# Nanobody design against a Pyrobaculum HEPN domain-containing protein

The site on this HEPN domain-containing protein from Pyrobaculum mixed oily helical surface with charged side chains and the loose end of the chain. A binder had to cover the hydrophobic groups without stranding polar ones away from water. All structures and binding effects described here were computed, and none was measured.

Target sequence: MLDGAASELLKKVSEACRDEAFYRAHRDICIAARLALLNVKGGGVKLRPSLLRLESLSDKKAASYVLREIRREVGPVTDGESLKRAAAALVYRRLAERL

Starting nanobody: DVQLVESGGGLVQPGGSLRLSCAASGRSISNDAMGWFRQAPGKEREFVVAINKYNIQFDAVSLEGRFTISRDNAKNTVYLQINSLRPEDTAVYYCASISSRRGGGGGIEYIVHYWGQGTLVTVSS

Numbering runs sequentially along each chain, not by an antibody scheme. Every swap was made in the nanobody, on the working design (the best so far, initially the starting sequence).

Design 1. Y54W/S100V changed two loops. In CDR2, Y54 had rested against target F22; in CDR3, S100 had hydrogen-bonded to the backbone of target A96, E97, R98 and L99. Predicted binding was greatly reduced, and no reliable complex emerged. Valine lacks serine's hydroxyl and tryptophan is bulkier than tyrosine, so either could have been responsible.

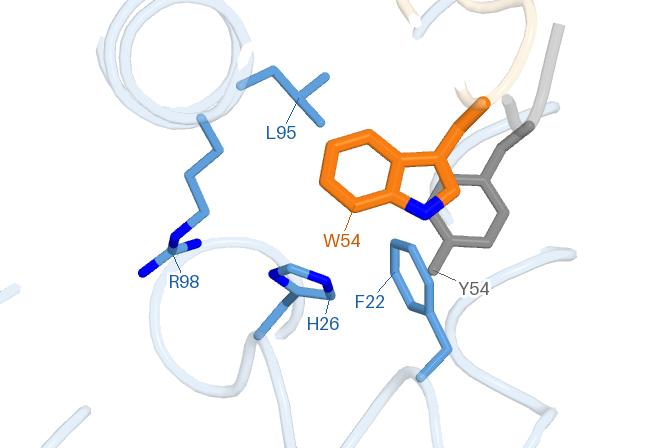
Y54W near target F22, H26, L95 and R98, with the old side chain gray, the new one orange and target residues blue. Only one of the repeated predictions is pictured each time, with dashes for its possible hydrogen bonds; some don't hold up in repeat predictions, and the text doesn't count them.

Design 2. Y54F/S100T altered the same ring beside target F22 and the same serine at the target's tail. Again predicted binding was sharply reduced, leaving the placement uncertain. Threonine keeps a hydroxyl, but its extra methyl may have crowded the tail, or the tyrosine's hydroxyl may have been missed.

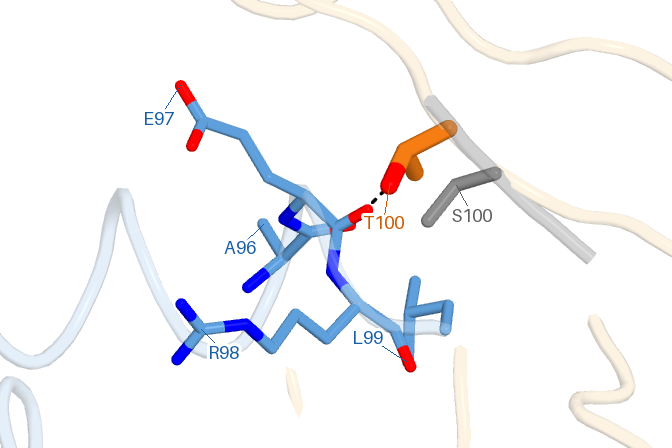
S100T with target A96, E97, R98 and L99.

Design 3. R101Q replaced a CDR3 arginine that only grazed target E97. Predicted binding was essentially unchanged, and the swap was not kept. Glutamine made equally faint contact, suggesting that this charge contributed little.

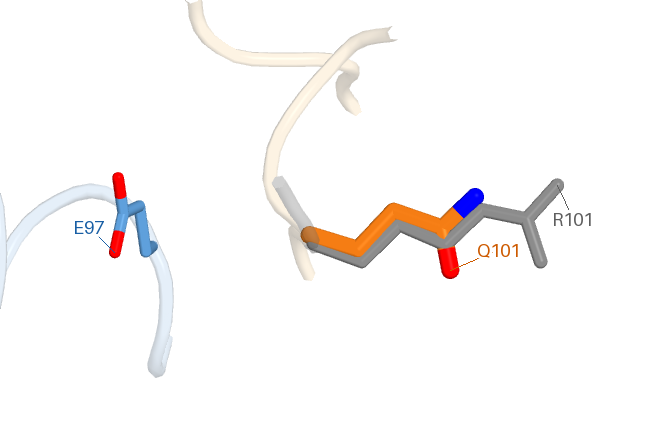
R101Q beside target E97.

Design 4. Y54N/S100N put amides in place of the ring on target F22 and the serine bonded to the target backbone. The pair greatly reduced predicted binding and gave no dependable pose. Asparagine offers little hydrophobic surface and has a different hydrogen-bonding geometry from serine, so both contacts may have suffered.

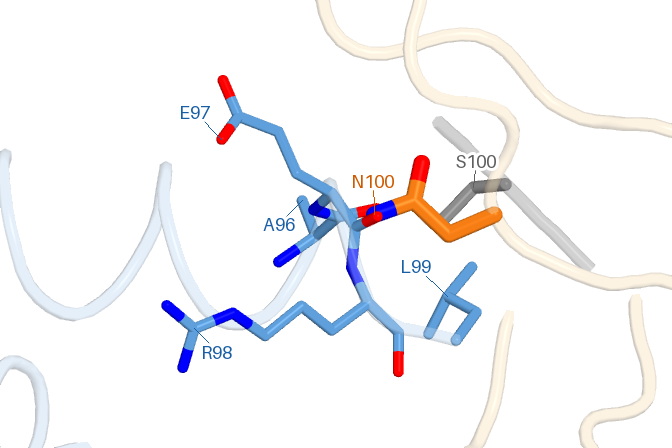
S100N laid onto the earlier design's pose, with target A96, E97, R98 and L99.

Design 5. N52D/Y54F changed a CDR2 asparagine that brushed target L95 and L99, along with the tyrosine on target F22. Predicted binding was much reduced, without a trustworthy pose. A negative charge near leucines could be costly, though its effect could not be separated from that of Y54F.

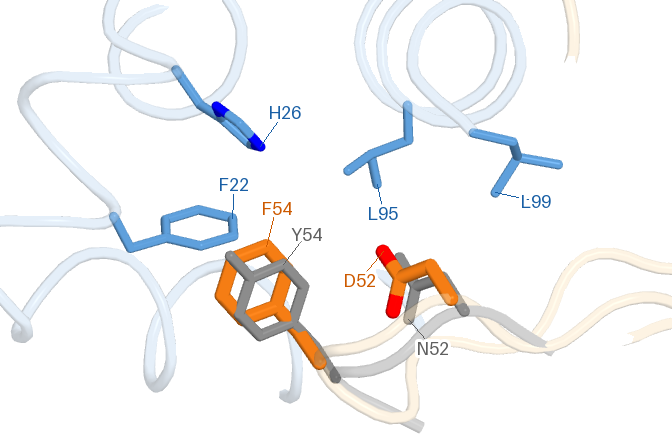
N52D/Y54F with target F22, H26, L95 and L99.

Design 6. R102Q neutralized a CDR3 arginine that lay against target E97 and formed a salt bridge with it, close to the like charge of target R94. Predicted binding was reduced, and the complex could not be placed with confidence. The salt bridge was probably worth more than any repulsion cost.

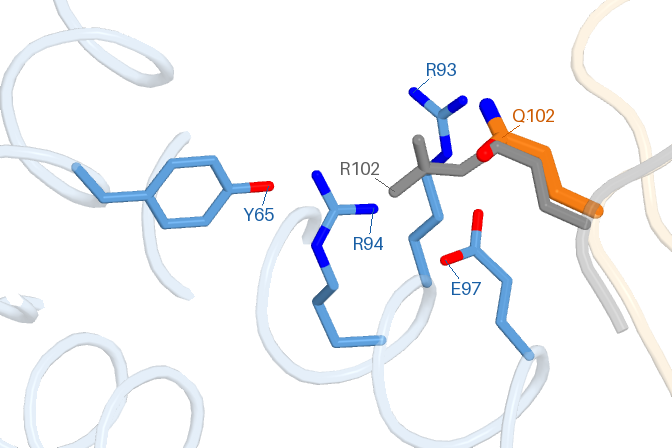
R102Q with target Y65, R93, R94 and E97.

Design 7. F58G/D59L changed CDR2, where F58 had covered target Y92, L95, A96 and L99 and D59 had made a backbone hydrogen bond to target Y92. The result was greatly reduced predicted binding and no settled pose. Glycine likely left the hydrophobic patch bare, although the leucine may also have contributed.

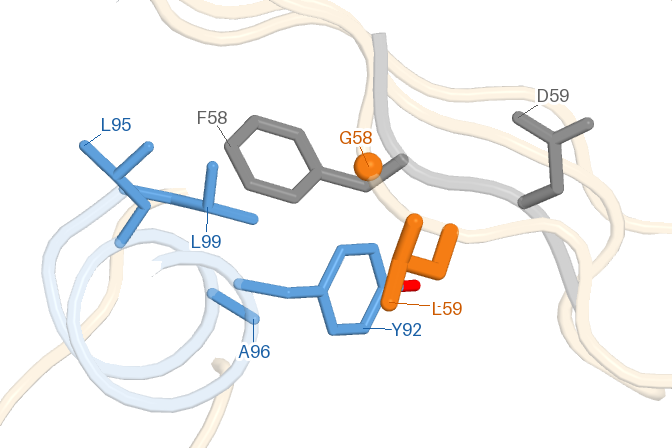
F58G/D59L laid onto the earlier design's pose, with target Y92, L95, A96 and L99.

Design 8. Y54F/I108L altered the tyrosine on target F22 and a CDR3 isoleucine lying against target A96 and E97. Predicted binding was strongly reduced, with no convincing complex. Y54F had now fared badly with three different partners, which hinted at a role for the tyrosine's hydroxyl without isolating it.

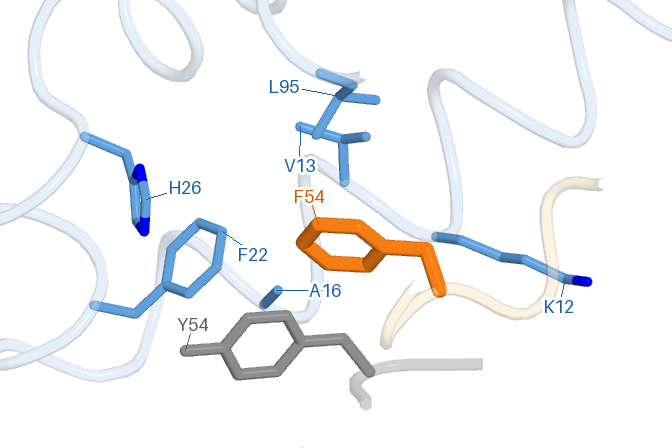
Y54F among target K12, V13, A16, F22, H26 and L95.

Design 9. F58N changed only the ring covering target Y92, L95, A96 and L99. This swap greatly reduced predicted binding and left no reliable pose. A small polar amide was presumably a poor cover for that oily patch, consistent with design 7.

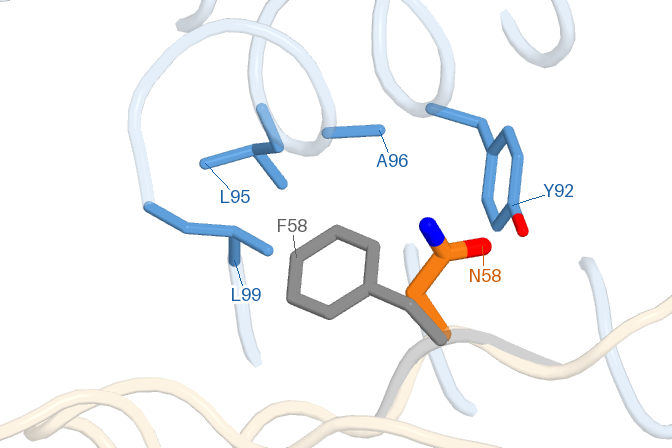
F58N laid onto the earlier design's pose, with target Y92, L95, A96 and L99.

Design 10. F58M/D59G replaced that ring and the aspartate whose backbone bonded to target Y92. Predicted binding was improved, and this became the working design. M58 covered the same target residues and G59 kept the backbone bond, though binder N55 lost its backbone hydrogen bond to target K12. Position 58 apparently needed hydrophobic bulk but not a ring. Which swap produced the gain was unresolved.

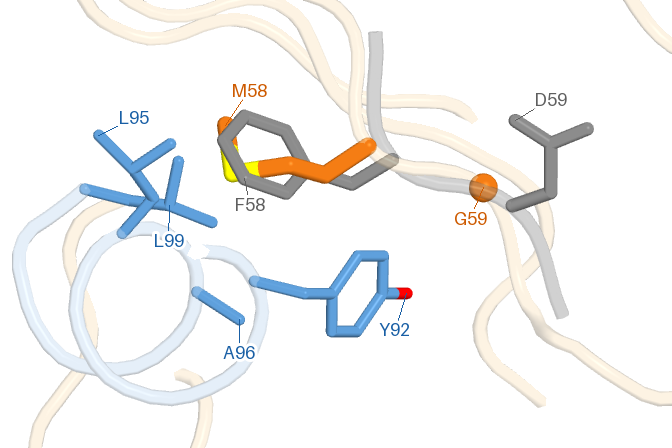
F58M/D59G with target Y92, L95, A96 and L99.

Design 11. I98R/S99A changed two CDR3 residues that had only marginal contact with target L99. Predicted binding was heavily reduced, and no pose could be trusted. Such faint contacts did not explain the loss; the swaps may have disturbed the loop that presents binder S100.

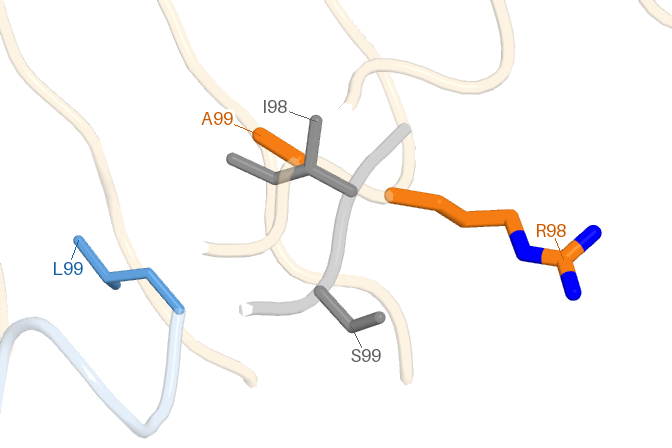
I98R/S99A near target L99.

Design 12. S99T/R101S altered the neighbors of binder S100, which had skimmed target L99 and E97, respectively. Together they greatly reduced predicted binding, with no dependable complex. Contacts again offered little explanation. The earlier tolerance of R101Q cast suspicion on S99T, but serine at 101 was never tested alone.

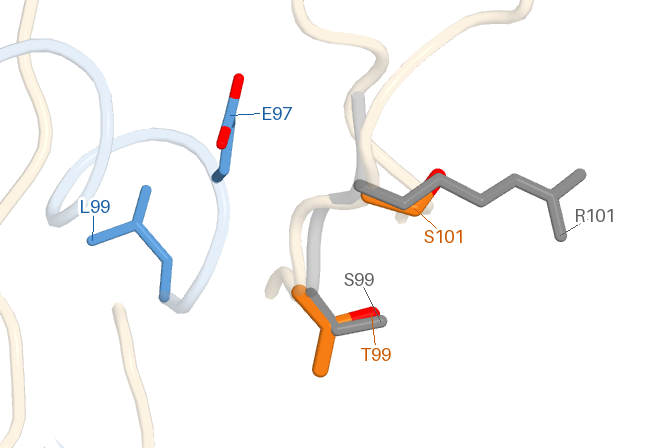
S99T/R101S with target E97 and L99.

Design 13. A50N/Y110I changed two residues around target L99: A50 in CDR2 had just reached it, while Y110 in CDR3 had packed against it. Predicted binding stayed about the same, and neither swap was kept. N50 now pressed on target L99, but I110 hardly reached it. Binder M58 also lost its packing with that leucine, as did binder R102 with target E97. Gains and losses may have cancelled.

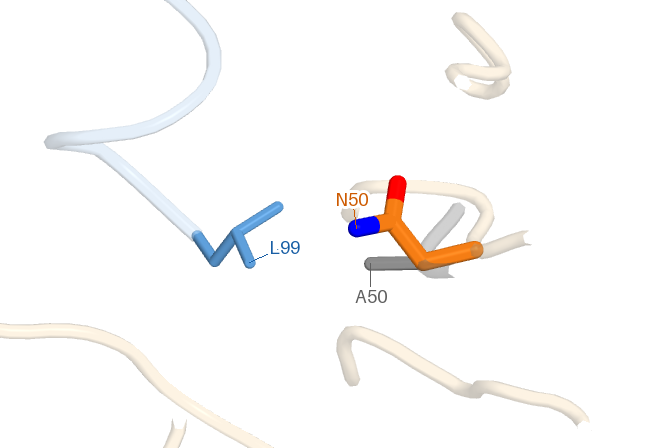
A50N beside target L99.

Design 14. S100D replaced the serine that, in the working design, hydrogen-bonded to the backbone of target A96, E97 and L99. Predicted binding was greatly reduced, and no credible pose remained. Aspartate cannot ordinarily donate a side-chain hydrogen bond, and its charge would face carbonyl oxygens near acidic target E97. Together with the valine, threonine and asparagine variants, this suggested a need for a very small donor.

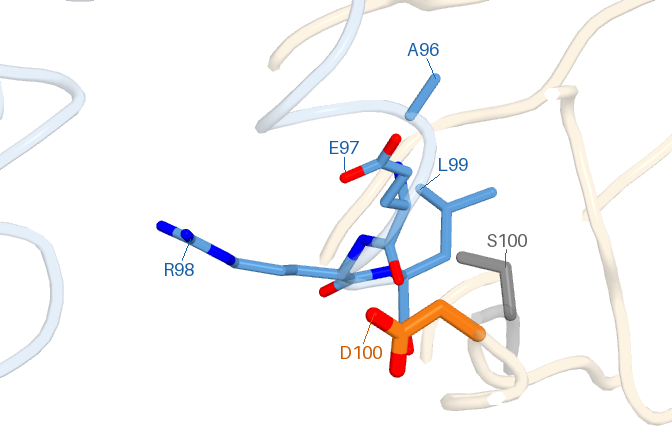
S100D laid onto the earlier design's pose, with target A96, E97, R98 and L99.

Design 15. A33S added a hydroxyl to a CDR1 residue resting against target L99. The swap improved predicted binding and joined the working design. S33 kept that contact and made no new hydrogen bond to the target, so the contacts left the gain unexplained.

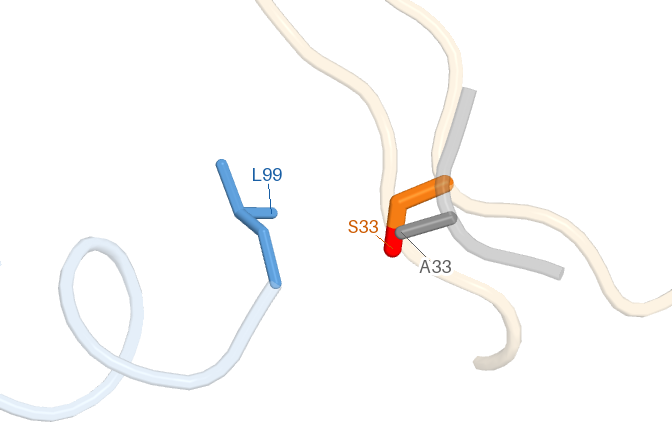
A33S beside target L99.

Design 16. M58I/I98V changed the methionine over target Y92, L95, A96 and L99, and the isoleucine that grazed target L99. Predicted binding was improved, and both swaps were kept. I58 covered target Y92, L95 and A96 but no longer L99, while V98 remained peripheral. The more rigid isoleucine may have suited the helix surface, or valine may have settled CDR3; neither was tested alone.

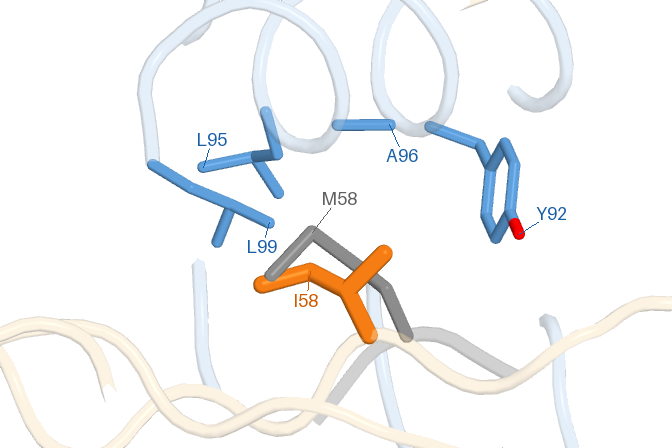
M58I with target Y92, L95, A96 and L99.

Design 16 was the best overall, carrying A33S/F58I/D59G/I98V relative to the start. Its predicted binding was greatly improved over the starting nanobody, and its interface was modelled with confidence.

Final nanobody: DVQLVESGGGLVQPGGSLRLSCAASGRSISNDSMGWFRQAPGKEREFVVAINKYNIQIGAVSLEGRFTISRDNAKNTVYLQINSLRPEDTAVYYCASVSSRRGGGGGIEYIVHYWGQGTLVTVSS

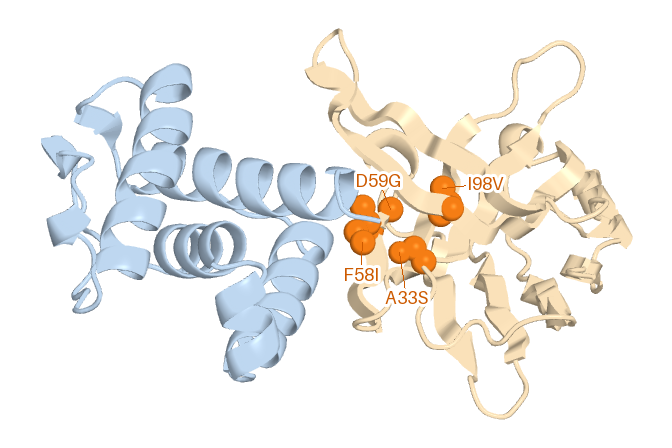
The whole final complex, with the target pale blue, the binder pale orange and side chains that differ from the start as orange spheres.

The predictions favored a binder that covered the target's last helix and gripped its tail. Over target Y92, L95 and A96, binder position 58 called for a substantial hydrophobic side chain, with isoleucine in the best design. Beside it, binder G59 supplied a backbone hydrogen bond to target Y92, and framework V61 packed against the same tyrosine. At the tail, the models favored serine at binder position 100, bonded to the backbone of target A96 through L99, and arginine at 102, paired with target E97.

Around this core, binder S33, A50 and Y110 enclosed target L99, I108 lay against target A96 and E97, and I56 covered target V13, F22 and L95. Binder Y54 packed on target F22 and hydrogen-bonded to target H26 in the final model. Tyrosine therefore looked the safest choice there, although it was never swapped alone.

The predictions argued against a small or polar residue at binder position 58, a larger or acidic one at 100, and loss of the charge at 102. With less certainty, since these came only in pairs, they also disfavored arginine at binder position 98 and changes to binder S99.